# Nanobody mutants against a Macro domain-containing protein

The target is a Macro domain-containing protein.

Target sequence: MDFREIQQDLFAMDDHYTLAHCISADARMGAGIAVQFRQRFGLEILQEQAQQEPLEIGQCYSVGRTLNLVTKAKFSNKPTYQSFTRAVESMRDICVRDGLNKLAMPQIGCGLDRLKWDKVRGIIQDAFAETDVEIVVCTL

Starting nanobody, numbered sequentially along the chain: QVQLVESGGGLVRTGGSLRLSCAASGSSLSRYLVKWYRQAPGLQREWIATILPRDRSQYASSVEGRFTGSRENEETVYLYLNNLEPEDTAVYYCEVQSIKTGEYYWGQGTQVTVSS

Modelled complex:
Amino acid sequence: MDFREIQQDLFAMDDHYTLAHCISADARMGAGIAVQFRQRFGLEILQEQAQQEPLEIGQCYSVGRTLNLVTKAKFSNKPTYQSFTRAVESMRDICVRDGLNKLAMPQIGCGLDRLKWDKVRGIIQDAFAETDVEIVVCTL
Amino acid sequence: QVQLVESGGGLVRTGGSLRLSCAASGSSLSRYLVKWYRQAPGLQREWIATILPRDRSQYASSVEGRFTGSRENEETVYLYLNNLEPEDTAVYYCEVQSIKTGEYYWGQGTQVTVSS
């Protein structure tokens, strides 16, 4: 695993990078960076499913170029470190199985979700420790 | 448990076209995220397409403009391969992920061989 934190617009990363973000099980994507993911990528299939039955907390859903980590029940809720960790491990499993070797993300789980970056960083690094995945964390 | 069957592969000349299909036995694909991968001899699997509704499907740069996916009904997803080149020779797989459970399933693959 190669892990880097850079000052960069996440959406300016070249198209070889798969882009990750956190969402709620209701797939509202109504605040934060999830709004841009929803607007830029075809994520309505997740929203259509969530209208019928919520997405599974602790799962990651791969839609095109995006990885969508389900970390909480409702858009206004907060994740726990446990639900976040399960979703990150699900994302790792997808990357290994599907050969996704280049991953870019914001400081997921932080900001509006209130998880602490130093703990989140540790969770991500631990989950990917035995992989050869390149991870780039983009901040503005 | 879902069993997937890919079909439509074959031998074709450079510049030719094929239509691949991915069908699920025992369930509709309407609630699945569907992707296409390929694996050439001696190489790792390569993602090539994610099939989304409303012409929102996404493609690897190596195939963009030549390959087109569609969901023409709830049971089958297609991948149209146009202007094929010898480097497109590979086994093509569909992969599905249940939107409800997150579980993954792969098919056996279908061989595409492109001759000069």
């Amino acid at each position: 695993m190669d892990f880097r934190e850079i000052q960069q617009d996440l959406f300016a990363m070249d198209d070889h990078y798969t882009l990750a973000h956190c969402i709620s099980a209701d797939a509202r994507m109504g605040a934060g960076i999830a709004v841009q993911f929803r607007q830029r990528f075809g994520l309505e299939i997740l929203q259509e499913q969530a209208q019928q039955e919520p997405l599974e907390i602790g799962q990651c859903y791969s839609v095109g170029r995006t990885l969508n980590l389900v970390t909480k029940a409702k858009f206004s809720n907060k994740p726990t470190y446990q639900s976040f960790t399960r979703a990150v491990e699900s994302m790792r499993d997808i990357c290994v199985r599907d050969g996704l070797n280049k991953l870019a993300m914001p400081q997921i789980g932080c900001g509006l979700d209130r998880l602490k970056w130093d703990k989140v960083r540790g969770i991500i690094q631990d989950a990917f420790a035995e992989t050869d995945v390149e991870i780039v964390v983009c901040t503005l | 448990q879902v069993q997937l069957v890919e079909s439509g592969g074959g031998l074709v000349r450079t510049g030719g076209s094929l239509r691949l299909s991915c069908a699920a036995s025992g369930s509709s694909l309407s609630r699945y995220l569907v992707k296409w991968y390929r694996q050439a001899p001696g190489l790792q699997r390569e993602w090539i397409a994610t099939i989304l509704p409303r012409d929102r499907s996404q493609y690897a740069s190596s195939v963009e403009g030549r390959f087109t996916g569609s969901r023409e009904n709830e049971e089958t997803v297609y991948l149209y391969l146009n202007n094929l080149e010898p480097e497109d020779t590979a086994v093509y797989y569909c992969e599905v992920q249940s939107i409800k459970t997150g579980e993954y399933y792969w098919g056996q693959g279908t061989q595409v061989t492109v001759s000069s």

All structures and binding outcomes here are computed predictions, not measurements.

## Mutant 1: R31Y/T101L

How does R31Y/T101L, in CDR1 and CDR3, compare with the starting nanobody, the initial working design?

Result: Predicted binding is greatly reduced. Binder R31 originally hydrogen-bonds to target Q52, while binder T101 only grazes target E56, Q59 and Y61. The mutant cannot be placed reliably, so its contacts are unknown, and this comparison cannot separate the mutations. Neither is kept.

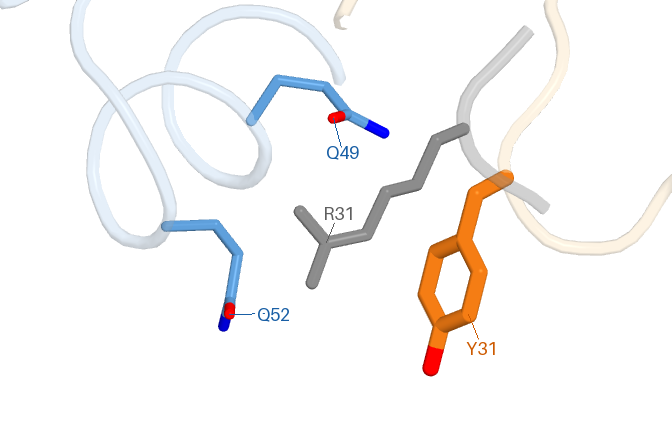
R31Y near target Q49 and Q52, with the old side chain gray, the new one orange and target residues blue. Each close-up shows one of several predicted models, with close polar atoms joined by dashes; the text counts only contacts that most of the models share.

## Mutant 2: Q58Y

What does Q58Y in CDR2 do?

Result: It scores below the working design and is dropped. Binder Q58 hydrogen-bonds to the backbone of target R65. A bulky, rigid tyrosine may fit poorly beside this loop, although the mutant's placement is too uncertain to tell.

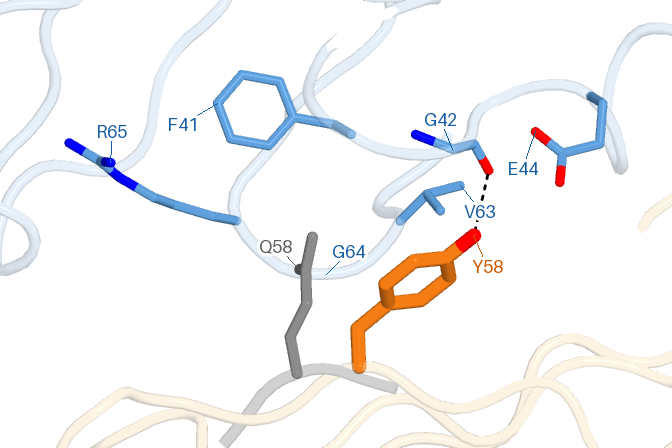
Q58Y with target F41, G42, E44, V63, G64 and R65.

## Mutant 3: L33F

How does L33F in CDR1 fare?

Result: The predicted effect is negative. Binder L33 rests against target I45, Y61 and V63; phenylalanine exchanges Y61 for L46. Binder Y104 gains a hydrogen bond to target R97, but binder L52 loses target V63 and binder I99 loses target I45. The ring may disturb its neighbors' packing, and leucine stays.

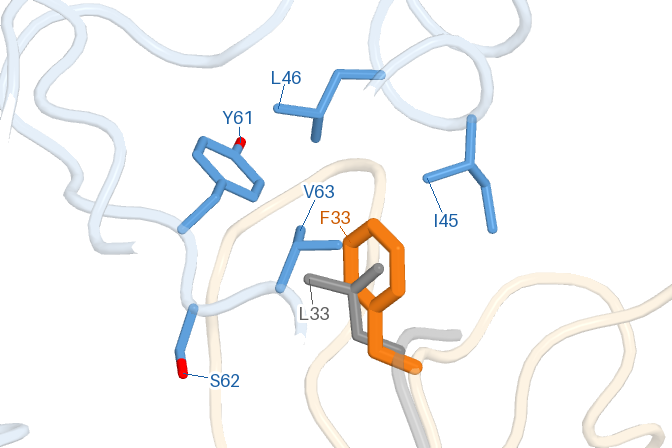
L33F with target I45, L46, Y61, S62 and V63.

## Mutant 4: R31G/Y32I/R56K

What follows from R31G/Y32I/R56K, spanning CDR1 and CDR2?

Result: This mutant ranks far lower and is discarded. Glycine cannot reproduce binder R31's side-chain hydrogen bond to target Q52. Binder Y32 only brushes target I45, and lysine retains the charge binder R56 uses to pair with target E44. Without a dependable model of the complex, no single mutation can be blamed.

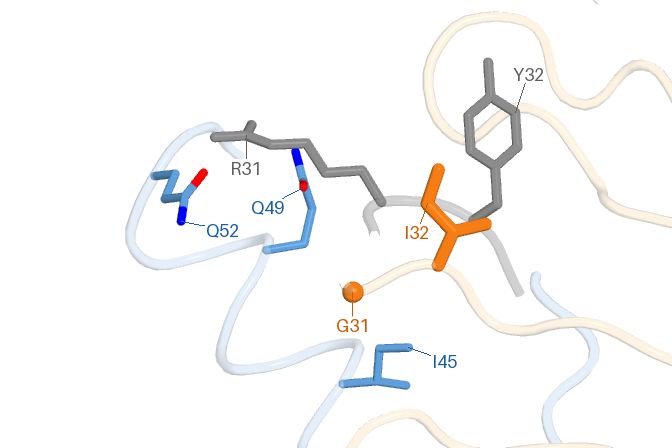
R31G/Y32I laid onto the earlier design's pose, with target I45, Q49 and Q52.

## Mutant 5: R31N/L33F

Where does the CDR1 pair R31N/L33F rank?

Result: It ranks lower, so the working design stands. Asparagine may be too short to reach target Q52 as binder R31 does, but the new contacts are uncertain. L33F is already unfavorable alone and could account for the decline.

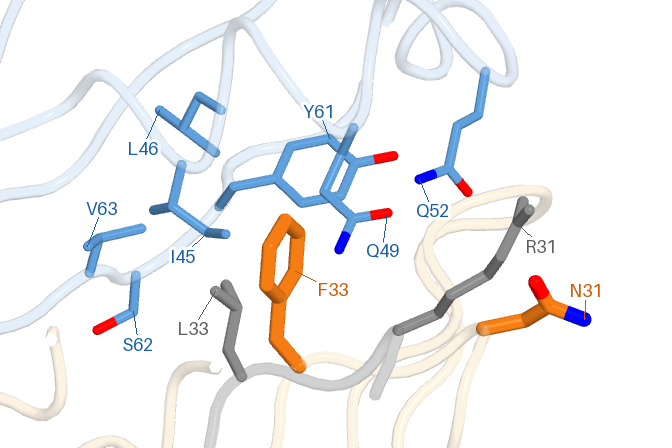
R31N/L33F with target I45, L46, Q49, Q52, Y61, S62 and V63.

## Mutant 6: Q97Y

What is the effect of Q97Y in CDR3?

Result: Predicted binding is sharply reduced, and glutamine stays. Binder Q97 hydrogen-bonds to the backbone of target C60 and S62 and lies against target Y61. Its amide can both donate and accept hydrogen bonds along this strand, a geometry tyrosine probably cannot match. No reliable arrangement emerges for the mutant.

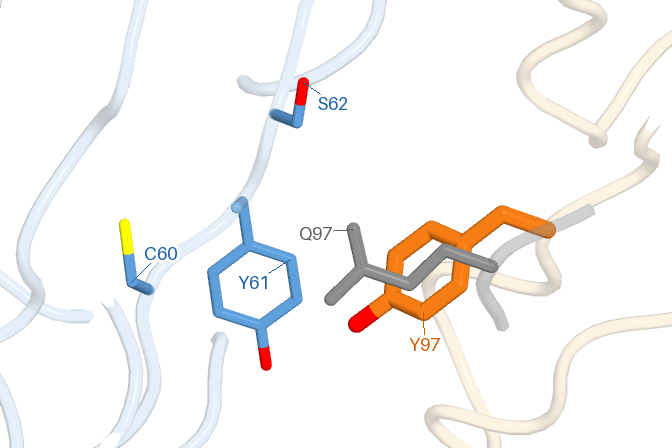
Q97Y with target C60, Y61 and S62.

## Mutant 7: R56K/Y104F

How does R56K/Y104F, in CDR2 and CDR3, compare?

Result: Predicted binding is improved, and this becomes the working design. Binder K56 keeps the salt bridge to target E44, and binder F104 sits against target I94 and R97 as tyrosine does. Removing the hydroxyl may suit that partly nonpolar helix surface, but the unchanged contacts neither explain the gain nor single out a mutation.

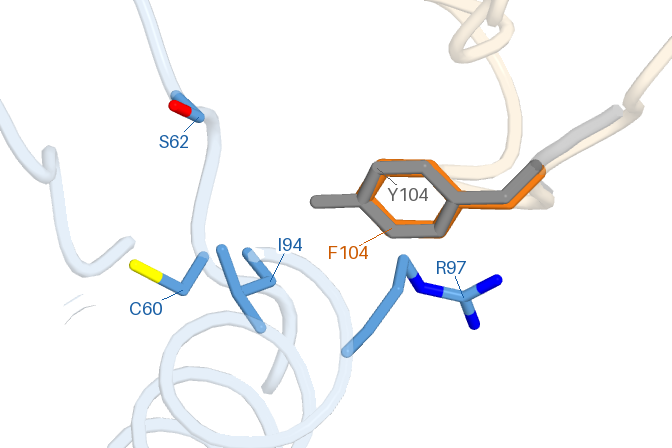
Y104F with target C60, S62, I94 and R97.

## Mutant 8: T101L

What does T101L in CDR3 do on its own?

Result: The predicted effect is strongly negative, so threonine remains. Binder T101 makes only glancing contact with target E56, Q59 and Y61, and the mutant's position is unresolved, so contacts do not explain the drop. Threonine may support the loop's shape. This mutation could also account for mutant 1's outcome.

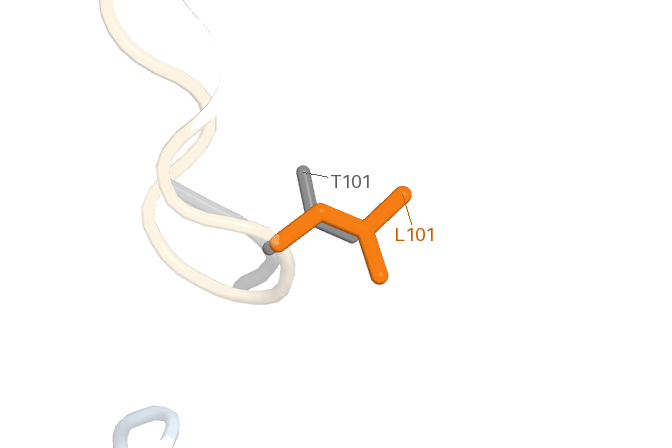
T101L, with no target residue close enough to be drawn.

## Mutant 9: E95Y/G102N/F104W

How does CDR3 respond to E95Y/G102N/F104W?

Result: The mutant scores far below the working design and is set aside. Binder E95 sits near the like-charged target D98, G102 skims target Q59 and Y61, and F104 covers target I94 and R97. Added bulk or the loss of glycine's flexibility may outweigh any relief of repulsion, but no trustworthy placement shows which mutation matters.

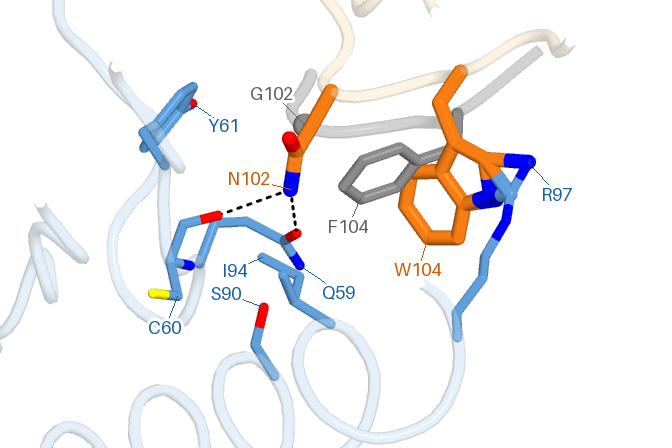
G102N/F104W with target Q59, C60, Y61, S90, I94 and R97.

## Mutant 10: R31K/L33F/F104Y

What happens with R31K/L33F/F104Y, in CDR1 and CDR3?

Result: It ranks much lower and is not kept. Binder K31 hydrogen-bonds to target Q52, which arginine now simply leans against, and binder F33 touches the same residues as leucine. Binder Y104 keeps target R97 but lacks the I94 contact. Binder K100 gains a backbone hydrogen bond to target Y61, while binder Q97 loses its packing there. Poorer packing may contribute, alongside the previously unfavorable L33F.

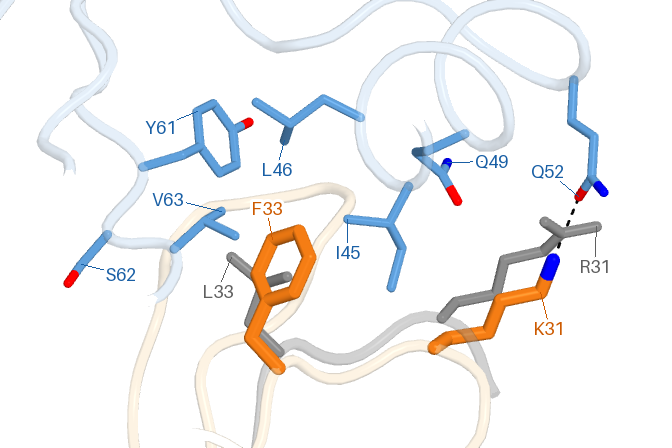
R31K/L33F with target I45, L46, Q49, Q52, Y61, S62 and V63.

## Mutant 11: I99F

Where does I99F in CDR3 rank?

Result: It ranks higher and becomes the working design. Binder F99 preserves isoleucine's contacts with target I45 and Q49 and its backbone hydrogen bond to target Y61, and adds packing against target L55 and Y61. The ring plausibly fills this largely hydrophobic patch more completely. Binder P53 also gains target I45, although binder L33 loses target I45 and Y61, and binder T50 loses target G64.

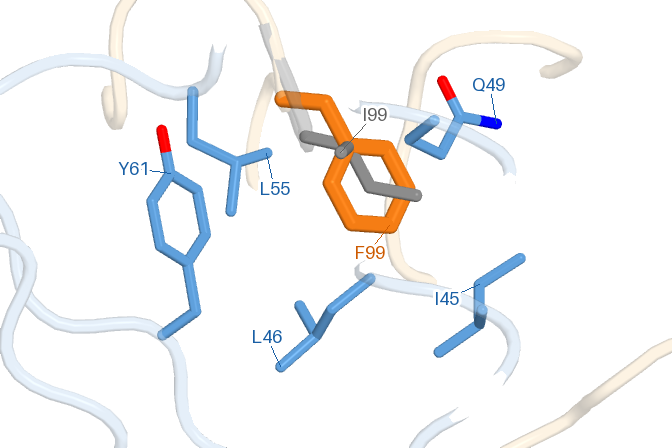
I99F with target I45, L46, Q49, L55 and Y61.

## Mutant 12: S30T/Q58L/K100S

What comes of S30T/Q58L/K100S, with one mutation in each CDR?

Result: It scores above the working design and replaces it. Binder T30 keeps the backbone hydrogen bond to target Q49. Binder L58 trades a hydrogen bond, now to the backbone of target G64, for nonpolar contact with target V63. Binder S100 hydrogen-bonds to target E53, where lysine only makes packing contact.

Elsewhere, binder R31 gains a hydrogen bond to target E53's backbone, and binder S98 gains a backbone hydrogen bond to target Y61. These gains may outweigh binder K35 losing its salt bridge to target D98 and binder R45 approaching the like-charged target R97. The credit belongs to the combination.

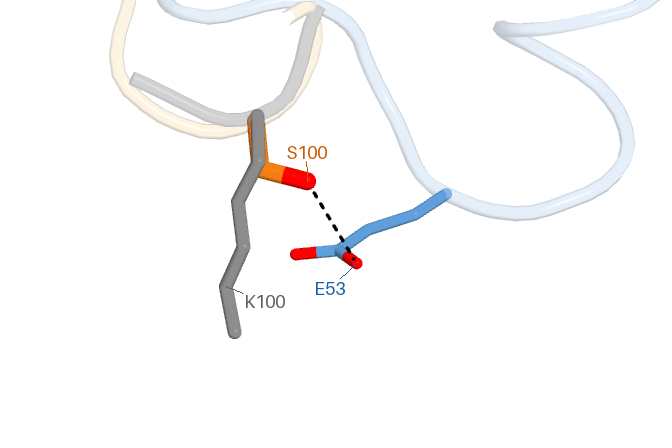
K100S with target E53.

## Mutant 13: T101H

How does T101H in CDR3 fare?

Result: Predicted binding is greatly reduced, and the mutation is dropped. Unlike the lightly touching threonine, binder H101 hydrogen-bonds to target E56. Binder K35 regains its salt bridge to target D98, and binder L33 and W47 meet target V63 and G64, respectively. However, binder T30 and R31 lose their hydrogen bonds to target Q49. As with leucine, a larger side chain here may unsettle the overall fit.

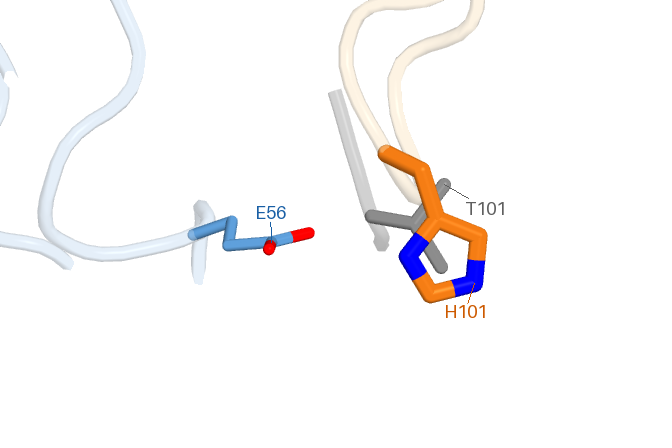
T101H with target E56.

## Mutant 14: L33S/G102P

What is the effect of L33S/G102P, in CDR1 and CDR3?

Result: The predicted effect is strongly negative, and neither mutation is retained. Binder L33 now only grazes target S62 and V63, and binder G102 skims target E56, Q59 and Y61. These light contacts explain little, and the mutant's placement is uncertain. Proline may restrict the loop, or serine may remove internal support.

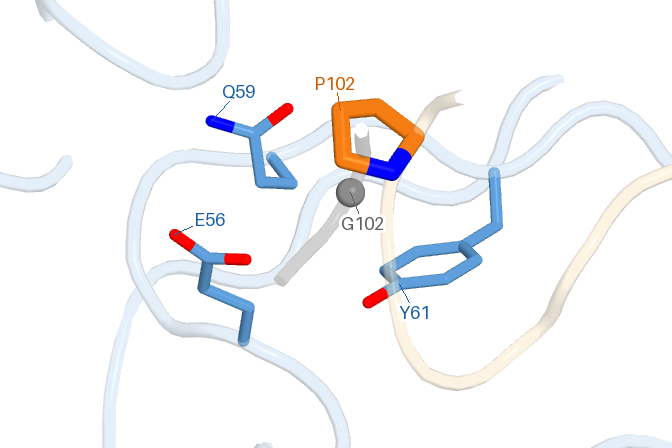
G102P with target E56, Q59 and Y61.

## Mutant 15: P53G/R54K

How does the CDR2 pair P53G/R54K compare?

Result: Predicted binding is essentially unchanged, and the working design stays. Binder P53's contact with target I45 and binder R54's salt bridge to target E48 both disappear, with neither replacement making lasting contact. These interactions therefore seem to contribute little overall.

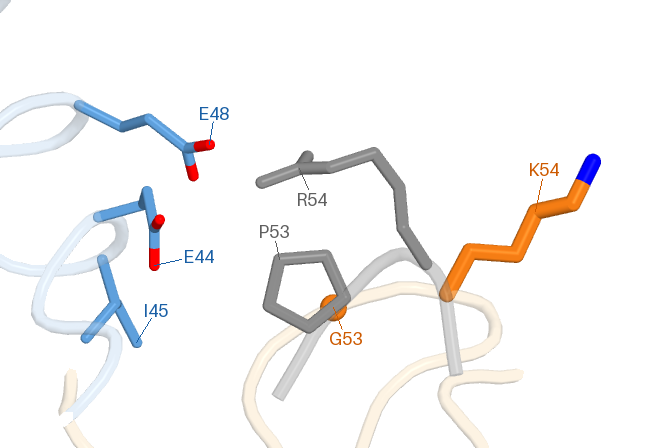
P53G/R54K with target E44, I45 and E48.

## Mutant 16: R31K/P53R/Q97R

What does R31K/P53R/Q97R do across the three CDRs?

Result: It scores far below the working design and is discarded. Binder R31 by now hydrogen-bonds to target Q49 and E53, forms a salt bridge with E53 and touches target Q52. Binder P53 meets target I45, and binder Q97 engages target C60 and Y61. Lysine offers fewer hydrogen-bonding options than arginine, and arginine may fit the strand less well than glutamine, but the uncertain model leaves the cause open.

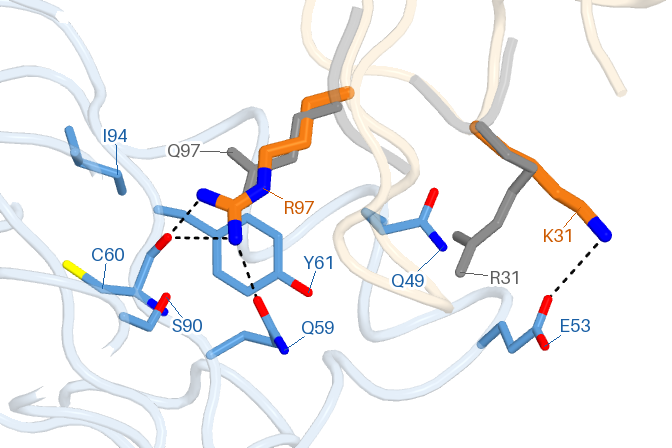
R31K/Q97R with target Q49, E53, Q59, C60, Y61, S90 and I94.

## What the predictions favor

The best design is mutant 12, carrying S30T/R56K/Q58L/I99F/K100S/Y104F. It ranks far higher than the starting nanobody, and its interface is predicted with confidence.

Final sequence: QVQLVESGGGLVRTGGSLRLSCAASGSSLTRYLVKWYRQAPGLQREWIATILPRDKSLYASSVEGRFTGSRENEETVYLYLNNLEPEDTAVYYCEVQSFSTGEFYWGQGTQVTVSS

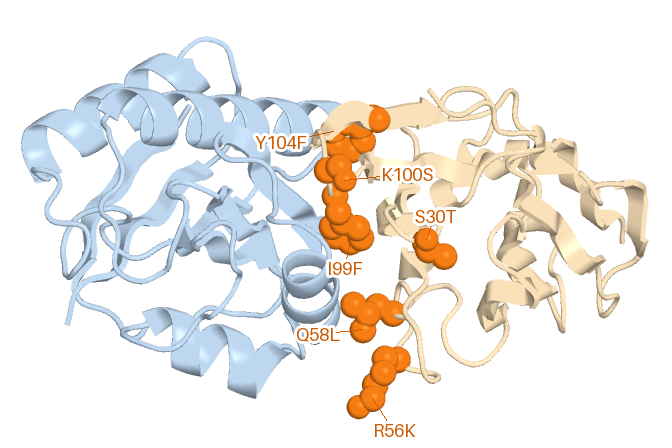
The final complex, with the target pale blue, the binder pale orange and side chains that differ from the start as orange spheres.

The predictions favor an aromatic side chain at binder position 99, against target I45, Q49, L55 and Y61; I99F is the only gain traced to a single mutation. Along the target's C60–S62 strand, they favor glutamine at binder 97, with backbone hydrogen bonds from binder 98 and 99 and polar contact from binder K35.

Near target Q49 and E53, the best design uses binder T30, R31 and S100 for hydrogen bonding. Every mutant replacing R31 ranks lower, though each carries other mutations. Nonpolar binder L58 suits target V63, and binder F104 suits target I94 and R97, both supported only in combination. Binder framework residues Y37 and R45 supply polar partners for target D98, while the contacts of binder P53 and R54 appear dispensable.

The predictions disfavor aromatic replacements at binder 33, 58 and 97, and leucine or histidine at binder 101. Glycine at binder 102 is also safer left in place, although it is never changed alone.